The surface this binder covered was a mostly helical patch on the bacterial protein LinC, where exposed methionines and other greasy side chains lay among glutamates, glutamines and an arginine. The binder was a nanobody, numbered here sequentially along its chain. Nothing was tested at the bench: every structure and every effect on binding was a model's prediction.

The target sequence: MPAYVASKHGVAGLTRAAAMEYAQWGIRVNAVCPGFIRTPMVDLMIREEPQIEPQLAARYPLGRIGNPEEVAEAVVWLCSEAASFVTGHTLVIDGGRTAG

The starting nanobody: QVQLVESGGGLVQAGGTLKLSCAASGSDEIFFFMAWYRQAPGKQRELVASILFDDTTYYADSVKGRFTISKDNAENTLYLRMNSLKPEDTAVYYCKAMLVRDDTLPVYWGQGTQVTVSS

The two are predicted to dock like this:
């Protein structure tokens, strides 16, 4: 999926550029790149085709797709004062799918 | 309006090769899930092979090593290459596709194409 891959690279580049531009005003800019996340829509997909779940899980080194809470916790942290020195970063939250 | 049209079926002798096509029209979007099912006379429709948007594939045990599923996103077409065909592969083959749109999960089926494998 070239368009999907290109859009991820575009987001990373925009994130870095915006972080550099807005740092002078104390504004941090970061992005998250989640893998496949178990949302209500994904639950409907699995109900329609149950074999989708093991098929997706096999692509992830952690052996499963992610939960919404796992992405939410990362976002909350990136927006918090605990991440005050983090800007221009694209945090991958994908169970190791893209590590290799 | 999305429509799926299968082609490439026919009569072939055992050991032969066929390539099925399923052309999708009415959408430029990449389908999340596409699959081939088959139904032999008097039997339930069964999943043969599937492919996800990220090219992850699945094959039923009965066809593993003989059949190959693939897709061409530019032509919005799903393929099934069937090698080493057996009489047991005789069936109507159906294409299935799922899109993800906002809060809906549209599911589409083709009309089917007959594959007959003679001894």

At the outset, the binder's CDR1 loop lay against target Phe36, Met45, Glu49 and Ile52. CDR2 reached target Phe36 and the stretch from Gln51 to Arg59. CDR3 covered target Met41, Leu44 and Met45, and its Lys96 formed salt bridges with target Glu48 and Glu49. Each step made substitutions in the working design, meaning the best nanobody so far.

## Step 1: positions 57 and 102

The run began with p.Thr57Glu in CDR2 and p.Asp102Ser in CDR3, where the original residues only grazed target Gln55 and Met41, respectively. Predicted affinity was maintained, and the working design stayed. The replacements made the same glancing contacts, suggesting that charge mattered little at these edges.

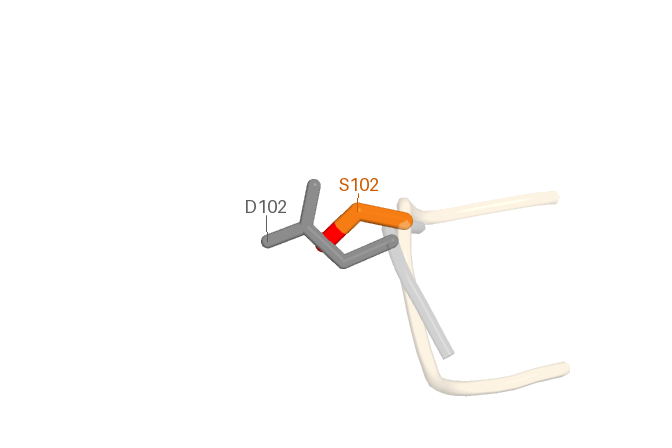
The p.Asp102Ser site, with the old side chain gray and the new one orange; target residues, blue in these close-ups, are too distant to appear. The close-ups each come from a single predicted structure, whose polar contacts are dashed; a bond that most other predictions lack is treated as absent in the text.

## Step 2: positions 32, 33, 57 and 105

Next came p.Phe32Met, p.Phe33Ile, p.Thr57Met and p.Leu105Phe. Phe32 had rested on target Phe36, Met45 and Ile52, Phe33 on Glu49 and Ile52, and Leu105 on Met41, Leu44 and Met45; Thr57 was peripheral. Applied to the working design, the set strongly disfavored predicted binding and was dropped. The model could not place the variant reliably. All the new side chains were hydrophobic, so shape probably mattered as well as greasiness.

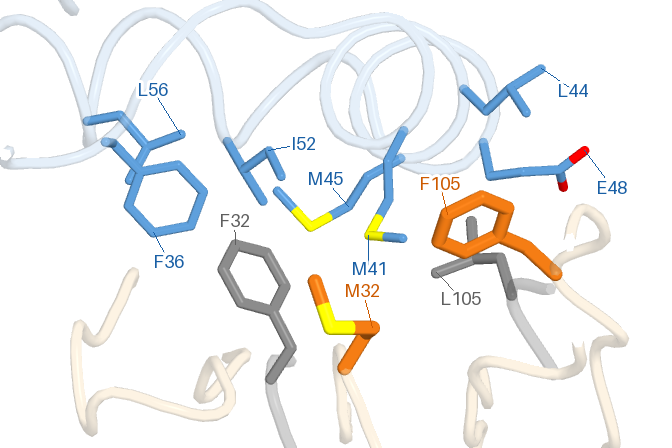
Substitutions p.Leu105Phe and p.Phe32Met, with target residues including Phe36, Met41, Leu44, Met45 and Ile52.

## Step 3: positions 33 and 104

With p.Phe33Leu and p.Thr104Glu, a ring lying against target Glu49 and Ile52 was replaced, along with a CDR3 threonine that brushed Met41. Next to the working design, this variant was predicted to bind about equally well, and it was not adopted. Leu33 kept the ring's partners and Glu104 remained marginal. Position 33 apparently did not need to be aromatic.

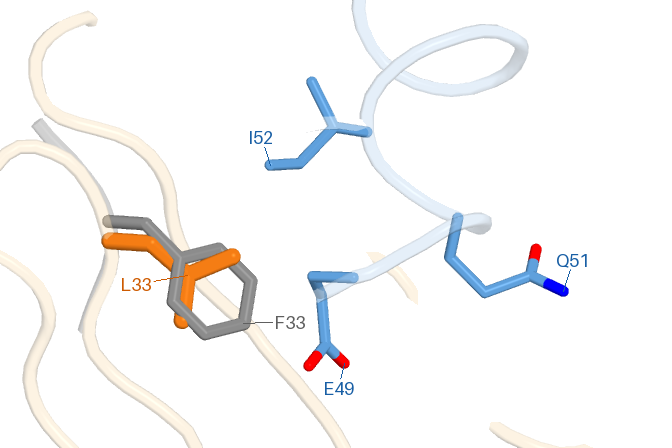
Substitution p.Phe33Leu beside target Glu49, Gln51 and Ile52.

## Step 4: positions 33 and 52

Consider p.Phe33Tyr with p.Leu52Phe. Phe33 had touched target Glu49 and Ile52, while the binder's Leu52, in CDR2, sat on target Gln55 and Leu56. Computed affinity was lowered, and the pair was discarded. No dependable pose emerged. Both replacements added bulk, so crowding was plausible, though neither could be blamed alone.

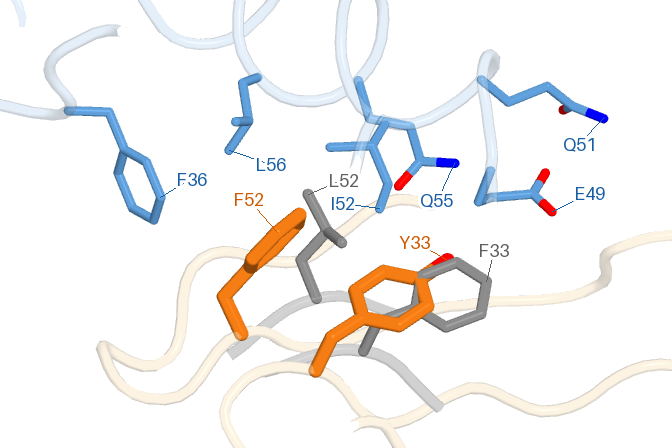
Substitutions p.Leu52Phe and p.Phe33Tyr, with target residues including Glu49, Ile52, Gln55 and Leu56.

## Step 5: positions 30 and 55

The next entry was p.Ile30Met with p.Asp55Leu. Ile30 in CDR1 had no regular partner, and Asp55 in CDR2 just reached target Arg59. Modelled affinity held steady, leaving the working design in place. Neither newcomer made lasting contact, so their hydrophobic surface presumably had nothing to bury against.

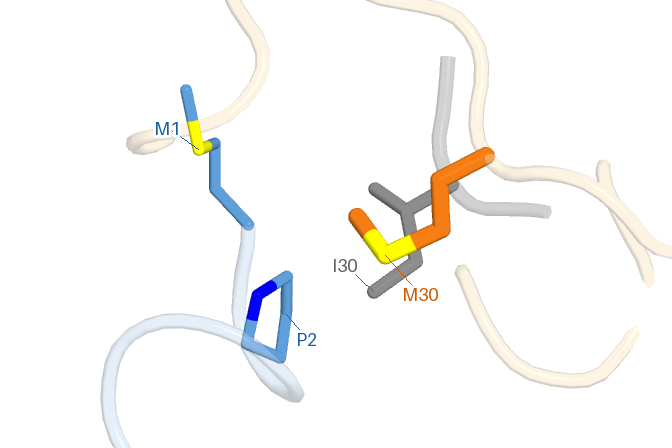
Substitution p.Ile30Met, with target Met1 and Pro2.

## Step 6: positions 33, 52, 55 and 58

This step combined p.Phe33Pro, p.Leu52Gln, p.Asp55Trp and p.Tyr58Leu. Phe33 and Leu52 had together covered target Glu49, Ile52, Gln55 and Leu56; Asp55 skimmed target Arg59, and Tyr58 skimmed Gln51 and Gln55. The combination was predicted to disfavor binding heavily and was rejected. Its placement was uncertain. Proline and glutamine may have stripped hydrophobic cover from the middle of the site.

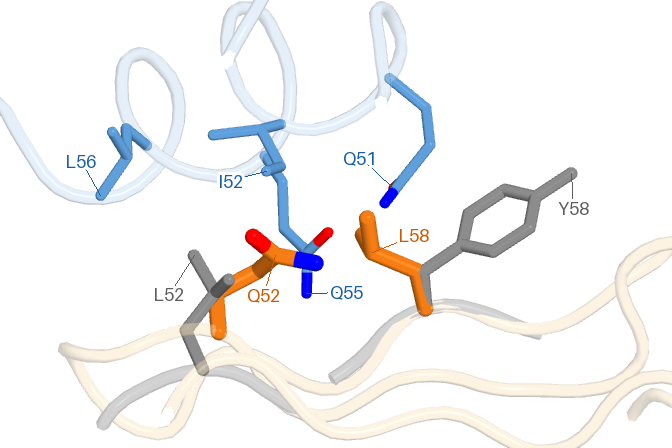
Substitutions p.Tyr58Leu and p.Leu52Gln, overlaid on the earlier pose, near target Gln51, Ile52, Gln55 and Leu56.

## Step 7: positions 33, 52, 53 and 102

Here the substitutions were p.Phe33Trp, p.Leu52Arg, p.Phe53Pro and p.Asp102Gly. Besides the same central pair, they replaced Phe53, which leaned on target Phe36, and the outlying Asp102. Compared with the working design, the variant was expected to bind far worse, and it was set aside. With no trustworthy pose, one could only suspect the large tryptophan, the charge near target Leu56, or proline's constraint on CDR2.

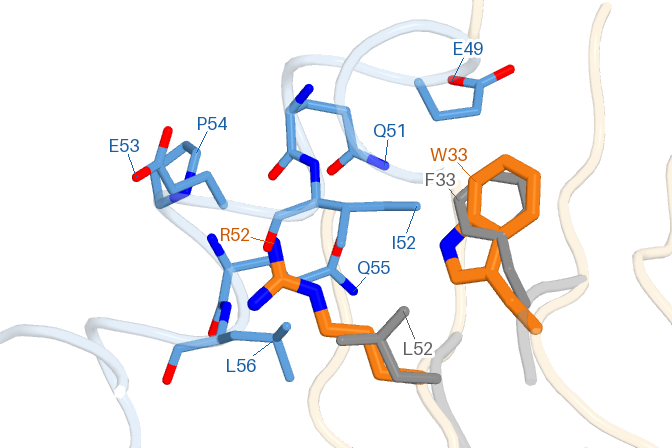
Substitutions p.Phe33Trp and p.Leu52Arg, overlaid on the earlier pose, with target residues including Glu49, Ile52, Gln55 and Leu56.

## Step 8: positions 30 and 52

Take p.Ile30Val with p.Leu52Pro, changing one residue without a steady partner and one that lay on target Gln55 and Leu56. Predicted affinity fell, so neither was kept. The model found no clear arrangement. Since position 30 had accepted methionine, proline was the likelier culprit: it lacks both leucine's reach and a backbone NH.

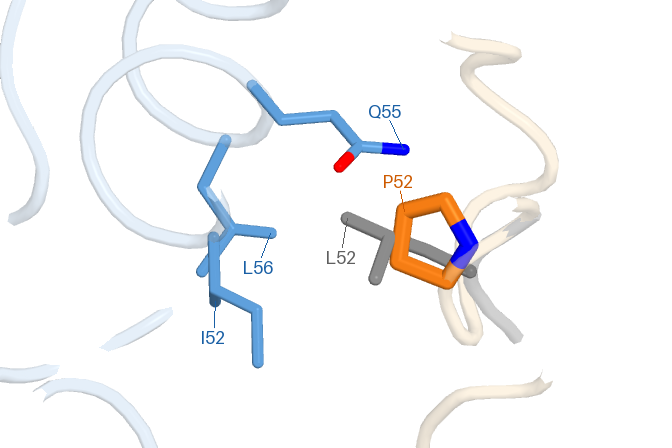
Substitution p.Leu52Pro, overlaid on the earlier pose, beside target Ile52, Gln55 and Leu56.

## Step 9: positions 55 and 105

Then came p.Asp55Tyr and p.Leu105Lys. Asp55 had hardly met target Arg59, whereas Leu105 nestled against Met41, Leu44 and Met45. Affinity worsened in the prediction, and the pair was abandoned. The pose was unresolved, but putting a charged lysine on that oily patch was a reasonable suspect.

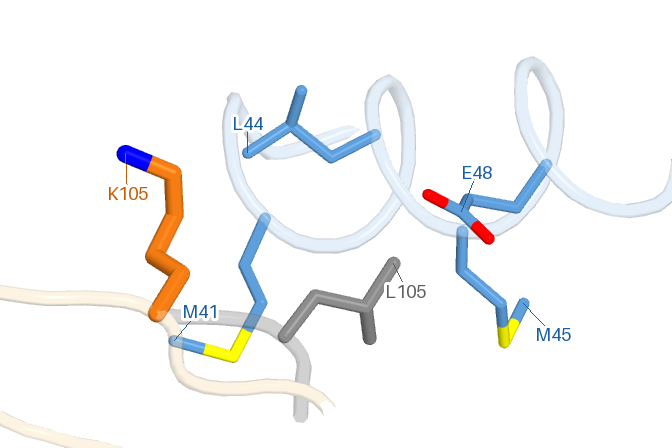
Substitution p.Leu105Lys facing target Met41, Leu44, Met45 and Glu48.

## Step 10: positions 54, 98, 100 and 105

This set comprised p.Asp54Gly, p.Met98Leu, p.Val100Phe and p.Leu105Val. Asp54 had formed a salt bridge with target Arg59. In CDR3, Met98 touched target Met45 and Glu48, Val100 touched Met41 and Met45, and Leu105 covered both methionines and Leu44. Applied together, they were roughly neutral for predicted binding and were not retained.

Gly54 lost contact, Leu98 touched only lightly, Phe100 kept both methionines, and Val105 lay on target Leu44 and Glu48. Binder Thr56 lost its hydrogen bond to Arg59, while Lys96 traded its packing and salt bridge with Glu48 for a bond to that residue's backbone. Those salt bridges seemed dispensable, unless other changes compensated.

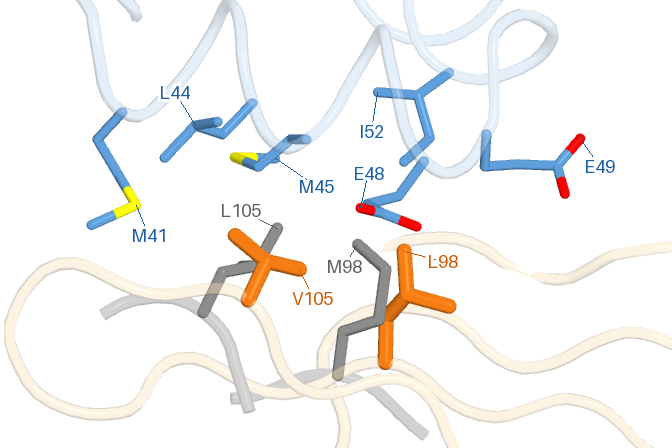
Substitutions p.Leu105Val and p.Met98Leu, with target residues including Leu44, Met45 and Glu48.

## Step 11: positions 50 and 54

In CDR2, p.Ser50Asn replaced a serine hydrogen-bonded to target Gln51 and Gln55, and p.Asp54Phe replaced the salt-bridge partner of Arg59. Next to the working design, the variant was predicted to bind better, and it became the new working design. Asn50 bonded only to Gln55, amide to amide chemistry being a natural match, and Phe54 had no consistent partner yet. The contacts did not explain the gain.

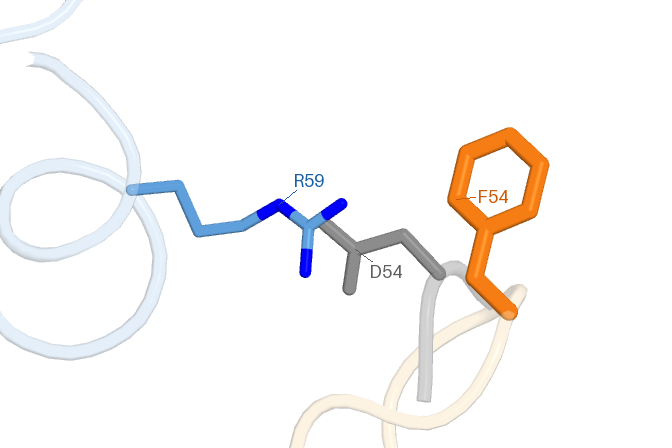
Substitution p.Asp54Phe near target Arg59.

## Step 12: positions 32, 33, 58 and 105

Consider p.Phe32Leu, p.Phe33Trp, p.Tyr58Arg and p.Leu105Ile. Phe32 had been lying on target Phe36 and Met45, Phe33 on Glu49 and Ile52, Tyr58 now on Gln51 and Gln55, and Leu105 on its hydrophobic patch. Computed affinity dropped sharply, and the set was discarded. No convincing complex emerged. As in step 2, losing the Phe32 ring accompanied a large decline, but several packing residues had changed at once.

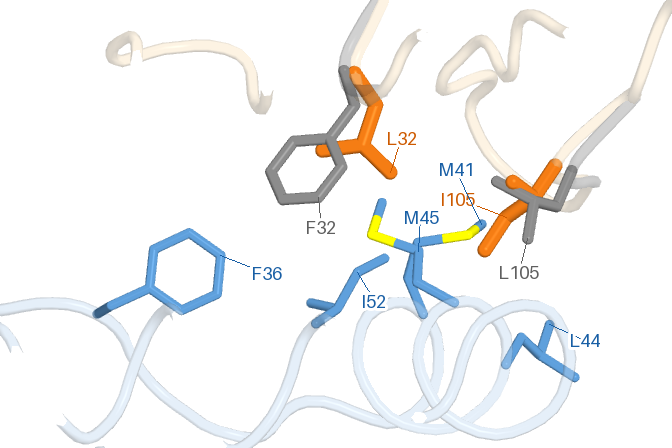
Substitutions p.Phe32Leu and p.Leu105Ile, overlaid on the earlier pose, near target Phe36, Met41, Leu44, Met45 and Ile52.

## Step 13: positions 33, 53, 57 and 100

The next entry joined p.Phe33Leu, p.Phe53Leu, p.Thr57Ser and p.Val100Gly. Phe33 still met target Glu49 and Ile52, and Val100 met Met41 and Met45; Phe53 no longer had a steady partner, and Thr57 grazed Gln55. Predicted affinity was essentially maintained, and the working design stood.

Leu33 again preserved the packing, positions 53 and 57 stayed marginal, and Gly100 only brushed Met45. Target Glu49 gained packing from binder Leu47 and a hydrogen bond from Asn50, while losing Met98. The side chain at position 100 seemed to contribute little.

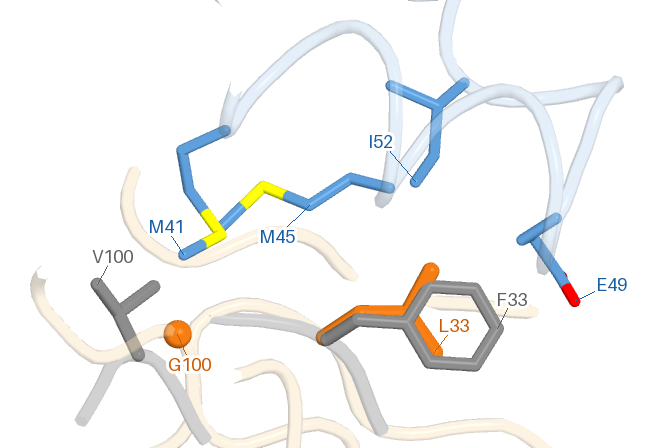
Substitutions p.Phe33Leu and p.Val100Gly, with target Met41, Met45, Glu49 and Ile52.

## Step 14: positions 58, 98, 102 and 107

Now came p.Tyr58Thr, p.Met98Asn, p.Asp102Ile and p.Val107His. Tyr58 had covered target Gln51 and Gln55, Met98 lay along Glu48 and Glu49, Val107 touched Glu48, and Asp102 skimmed Met41. Applied to the working design, these greatly disfavored modelled binding and were rejected. The variant could not be positioned with confidence. Glutamates have carbon stems as well as charged tips, and the more polar residues at 98 and 107 may have covered those stems poorly.

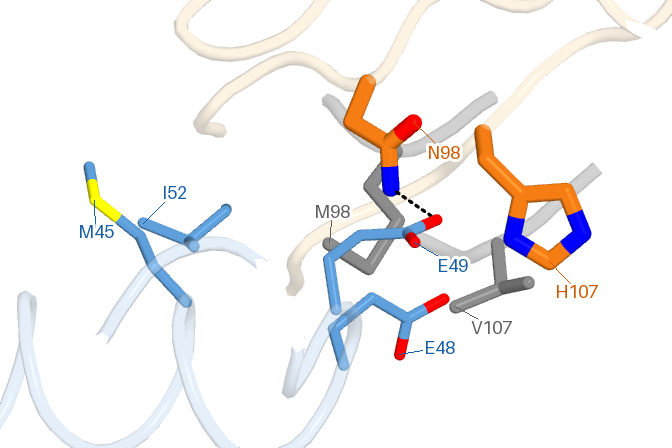
Substitutions p.Met98Asn and p.Val107His, with target Met45, Glu48, Glu49 and Ile52.

## Step 15: positions 56 and 58

With p.Thr56Ile and p.Tyr58Gln, CDR2 changed a threonine that touched target Gln55 and hydrogen-bonded to Arg59, and the tyrosine over Gln51 and Gln55. The variant was predicted to bind worse than the working design and was not kept.

Ile56 packed against Gln55 and Arg59 and made a backbone hydrogen bond to Gln55, while Gln58 kept tyrosine's partners. Farther off, binder Phe32 lost target Phe36 and Met45, and framework Tyr37 lost its packing on Glu49. A local change may thus have shifted the whole fit.

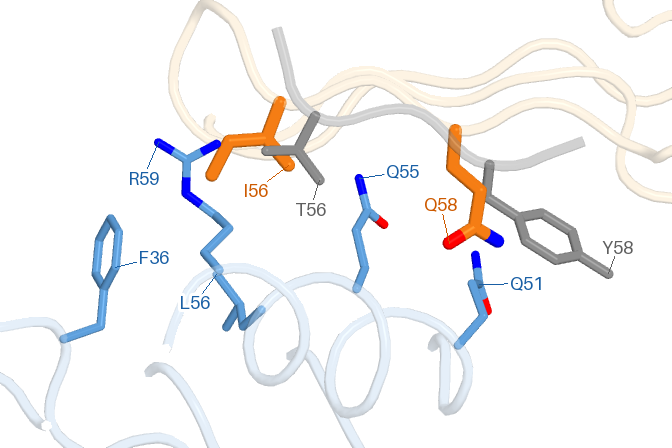
Substitutions p.Thr56Ile and p.Tyr58Gln, with target residues including Gln51, Gln55 and Arg59.

## Step 16: positions 100 and 106

Take p.Val100Pro with p.Pro106Leu, both in CDR3. Val100 had rested on target Met41 and Met45, while Pro106 had no regular partner. Predicted affinity was raised, and both substitutions entered the working design. Pro100 touched only Met41 and Leu106 made no stable contact, but binder Leu105 gained packing on target Glu48. Relocating a proline may have favored a better-fitting loop shape.

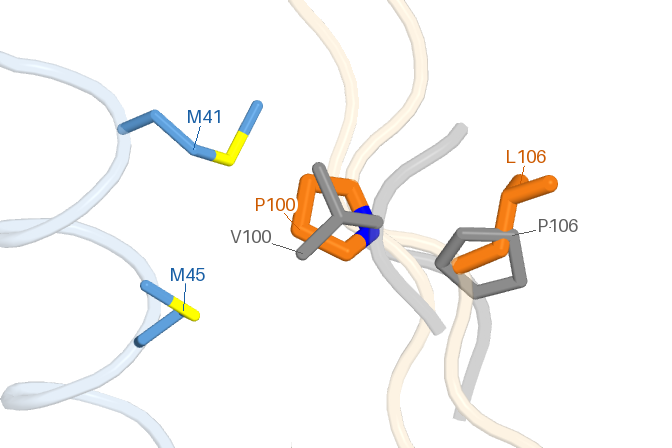
Substitutions p.Val100Pro and p.Pro106Leu, with target Met41 and Met45.

## Step 17: positions 33, 56, 103 and 107

This entry held p.Phe33Leu, p.Thr56Ser, p.Asp103Gly and p.Val107Ile. Phe33 had lain on target Glu49 and Ile52, Thr56 hydrogen-bonded to Arg59, Asp103 skimmed Met41 and Leu44, and Val107 touched Glu48. Computed affinity improved, and the whole set was carried forward.

Leu33 and Ile107 kept their predecessors' partners, Gly103 grazed Met41, and Ser56 hydrogen-bonded to target Gln55, including through the backbone. Binder Pro100 gained target Met45, while Leu52 lost Leu56, Phe54 lost a contact it had acquired with Phe36, and Tyr58 lost its packing on Gln55. The serine's bonds may have helped, but no substitution was isolated.

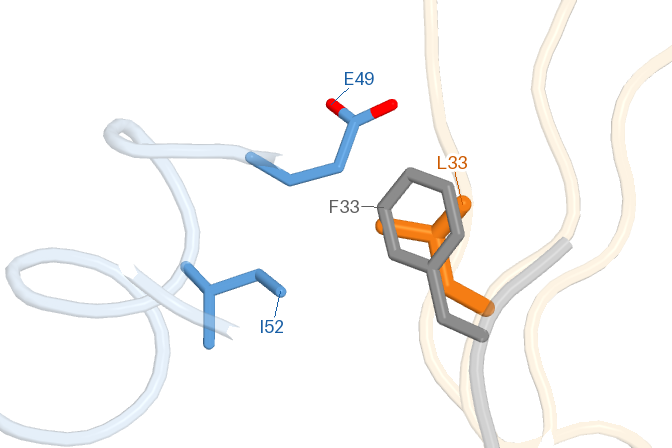
Substitution p.Phe33Leu against target Glu49 and Ile52.

## Step 18: positions 52 and 54

Here p.Leu52Phe and p.Phe54Leu exchanged side chains within CDR2. Leu52 had been touching target Gln55, and Phe54 had settled against Leu56 and Arg59. Applied to the working design, the exchange disfavored predicted binding and was dropped.

Phe52 reached target Ile52 and Leu56, Leu54 kept only Arg59, and binder Tyr58 regained Gln55. However, binder Ser56 lost its hydrogen bonds to Gln55, and Phe32 lost target Ile52. The ring at position 52 may have displaced its neighbors, consistent with step 4.

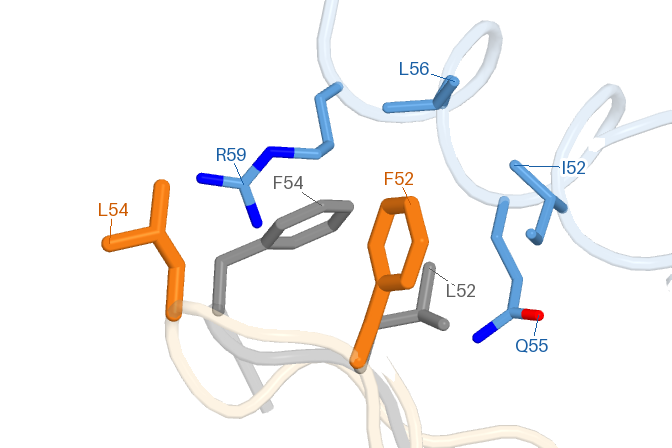
Substitutions p.Leu52Phe and p.Phe54Leu, with target Ile52, Gln55, Leu56 and Arg59.

## The resulting design

The best design came from step 17 and carried p.Phe33Leu, p.Ser50Asn, p.Asp54Phe, p.Thr56Ser, p.Val100Pro, p.Asp103Gly, p.Pro106Leu and p.Val107Ile. It was predicted to bind far better than the starting nanobody, with moderate confidence in the modelled interface.

Its sequence: QVQLVESGGGLVQAGGTLKLSCAASGSDEIFFLMAWYRQAPGKQRELVANILFFDSTYYADSVKGRFTISKDNAENTLYLRMNSLKPEDTAVYYCKAMLPRDGTLLIYWGQGTQVTVSS

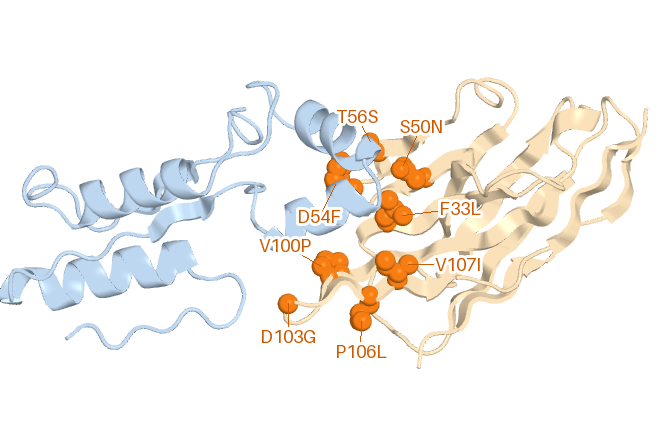
The final complex, with the target pale blue, the binder pale orange and the side chains that differ from the start as orange spheres.

## What this target wanted

The predictions favored well-fitted hydrophobic cover: binder Phe32 over target Phe36, Met45 and Ile52, leucine or phenylalanine at 33 over Glu49 and Ile52, and Leu105 over Met41, Leu44 and Met45, with valine tolerated in one combination. Around target Glu48 and Glu49, they favored nonpolar side chains at binder positions 98 and 107, alongside the never-varied Lys96 and Tyr37. Pro100 and Leu106 were favored as a pair.

In CDR2, the preferred arrangement had small polar residues, Asn50 and Ser56, bonding to target Gln55, with Leu52 beside them and Tyr58 over Gln51. Phe54 lay on target Leu56 and Arg59, where a salt bridge appeared unnecessary.

The predictions argued against replacing binder Phe32, Leu52 or Tyr58, enlarging position 33, or putting polar or charged residues at 98, 105 and 107. Every variant doing so lost ground, although each carried other substitutions too. Changes confined to the fringe, at binder positions 30, 55, 57 and 102, left predicted binding about where it was.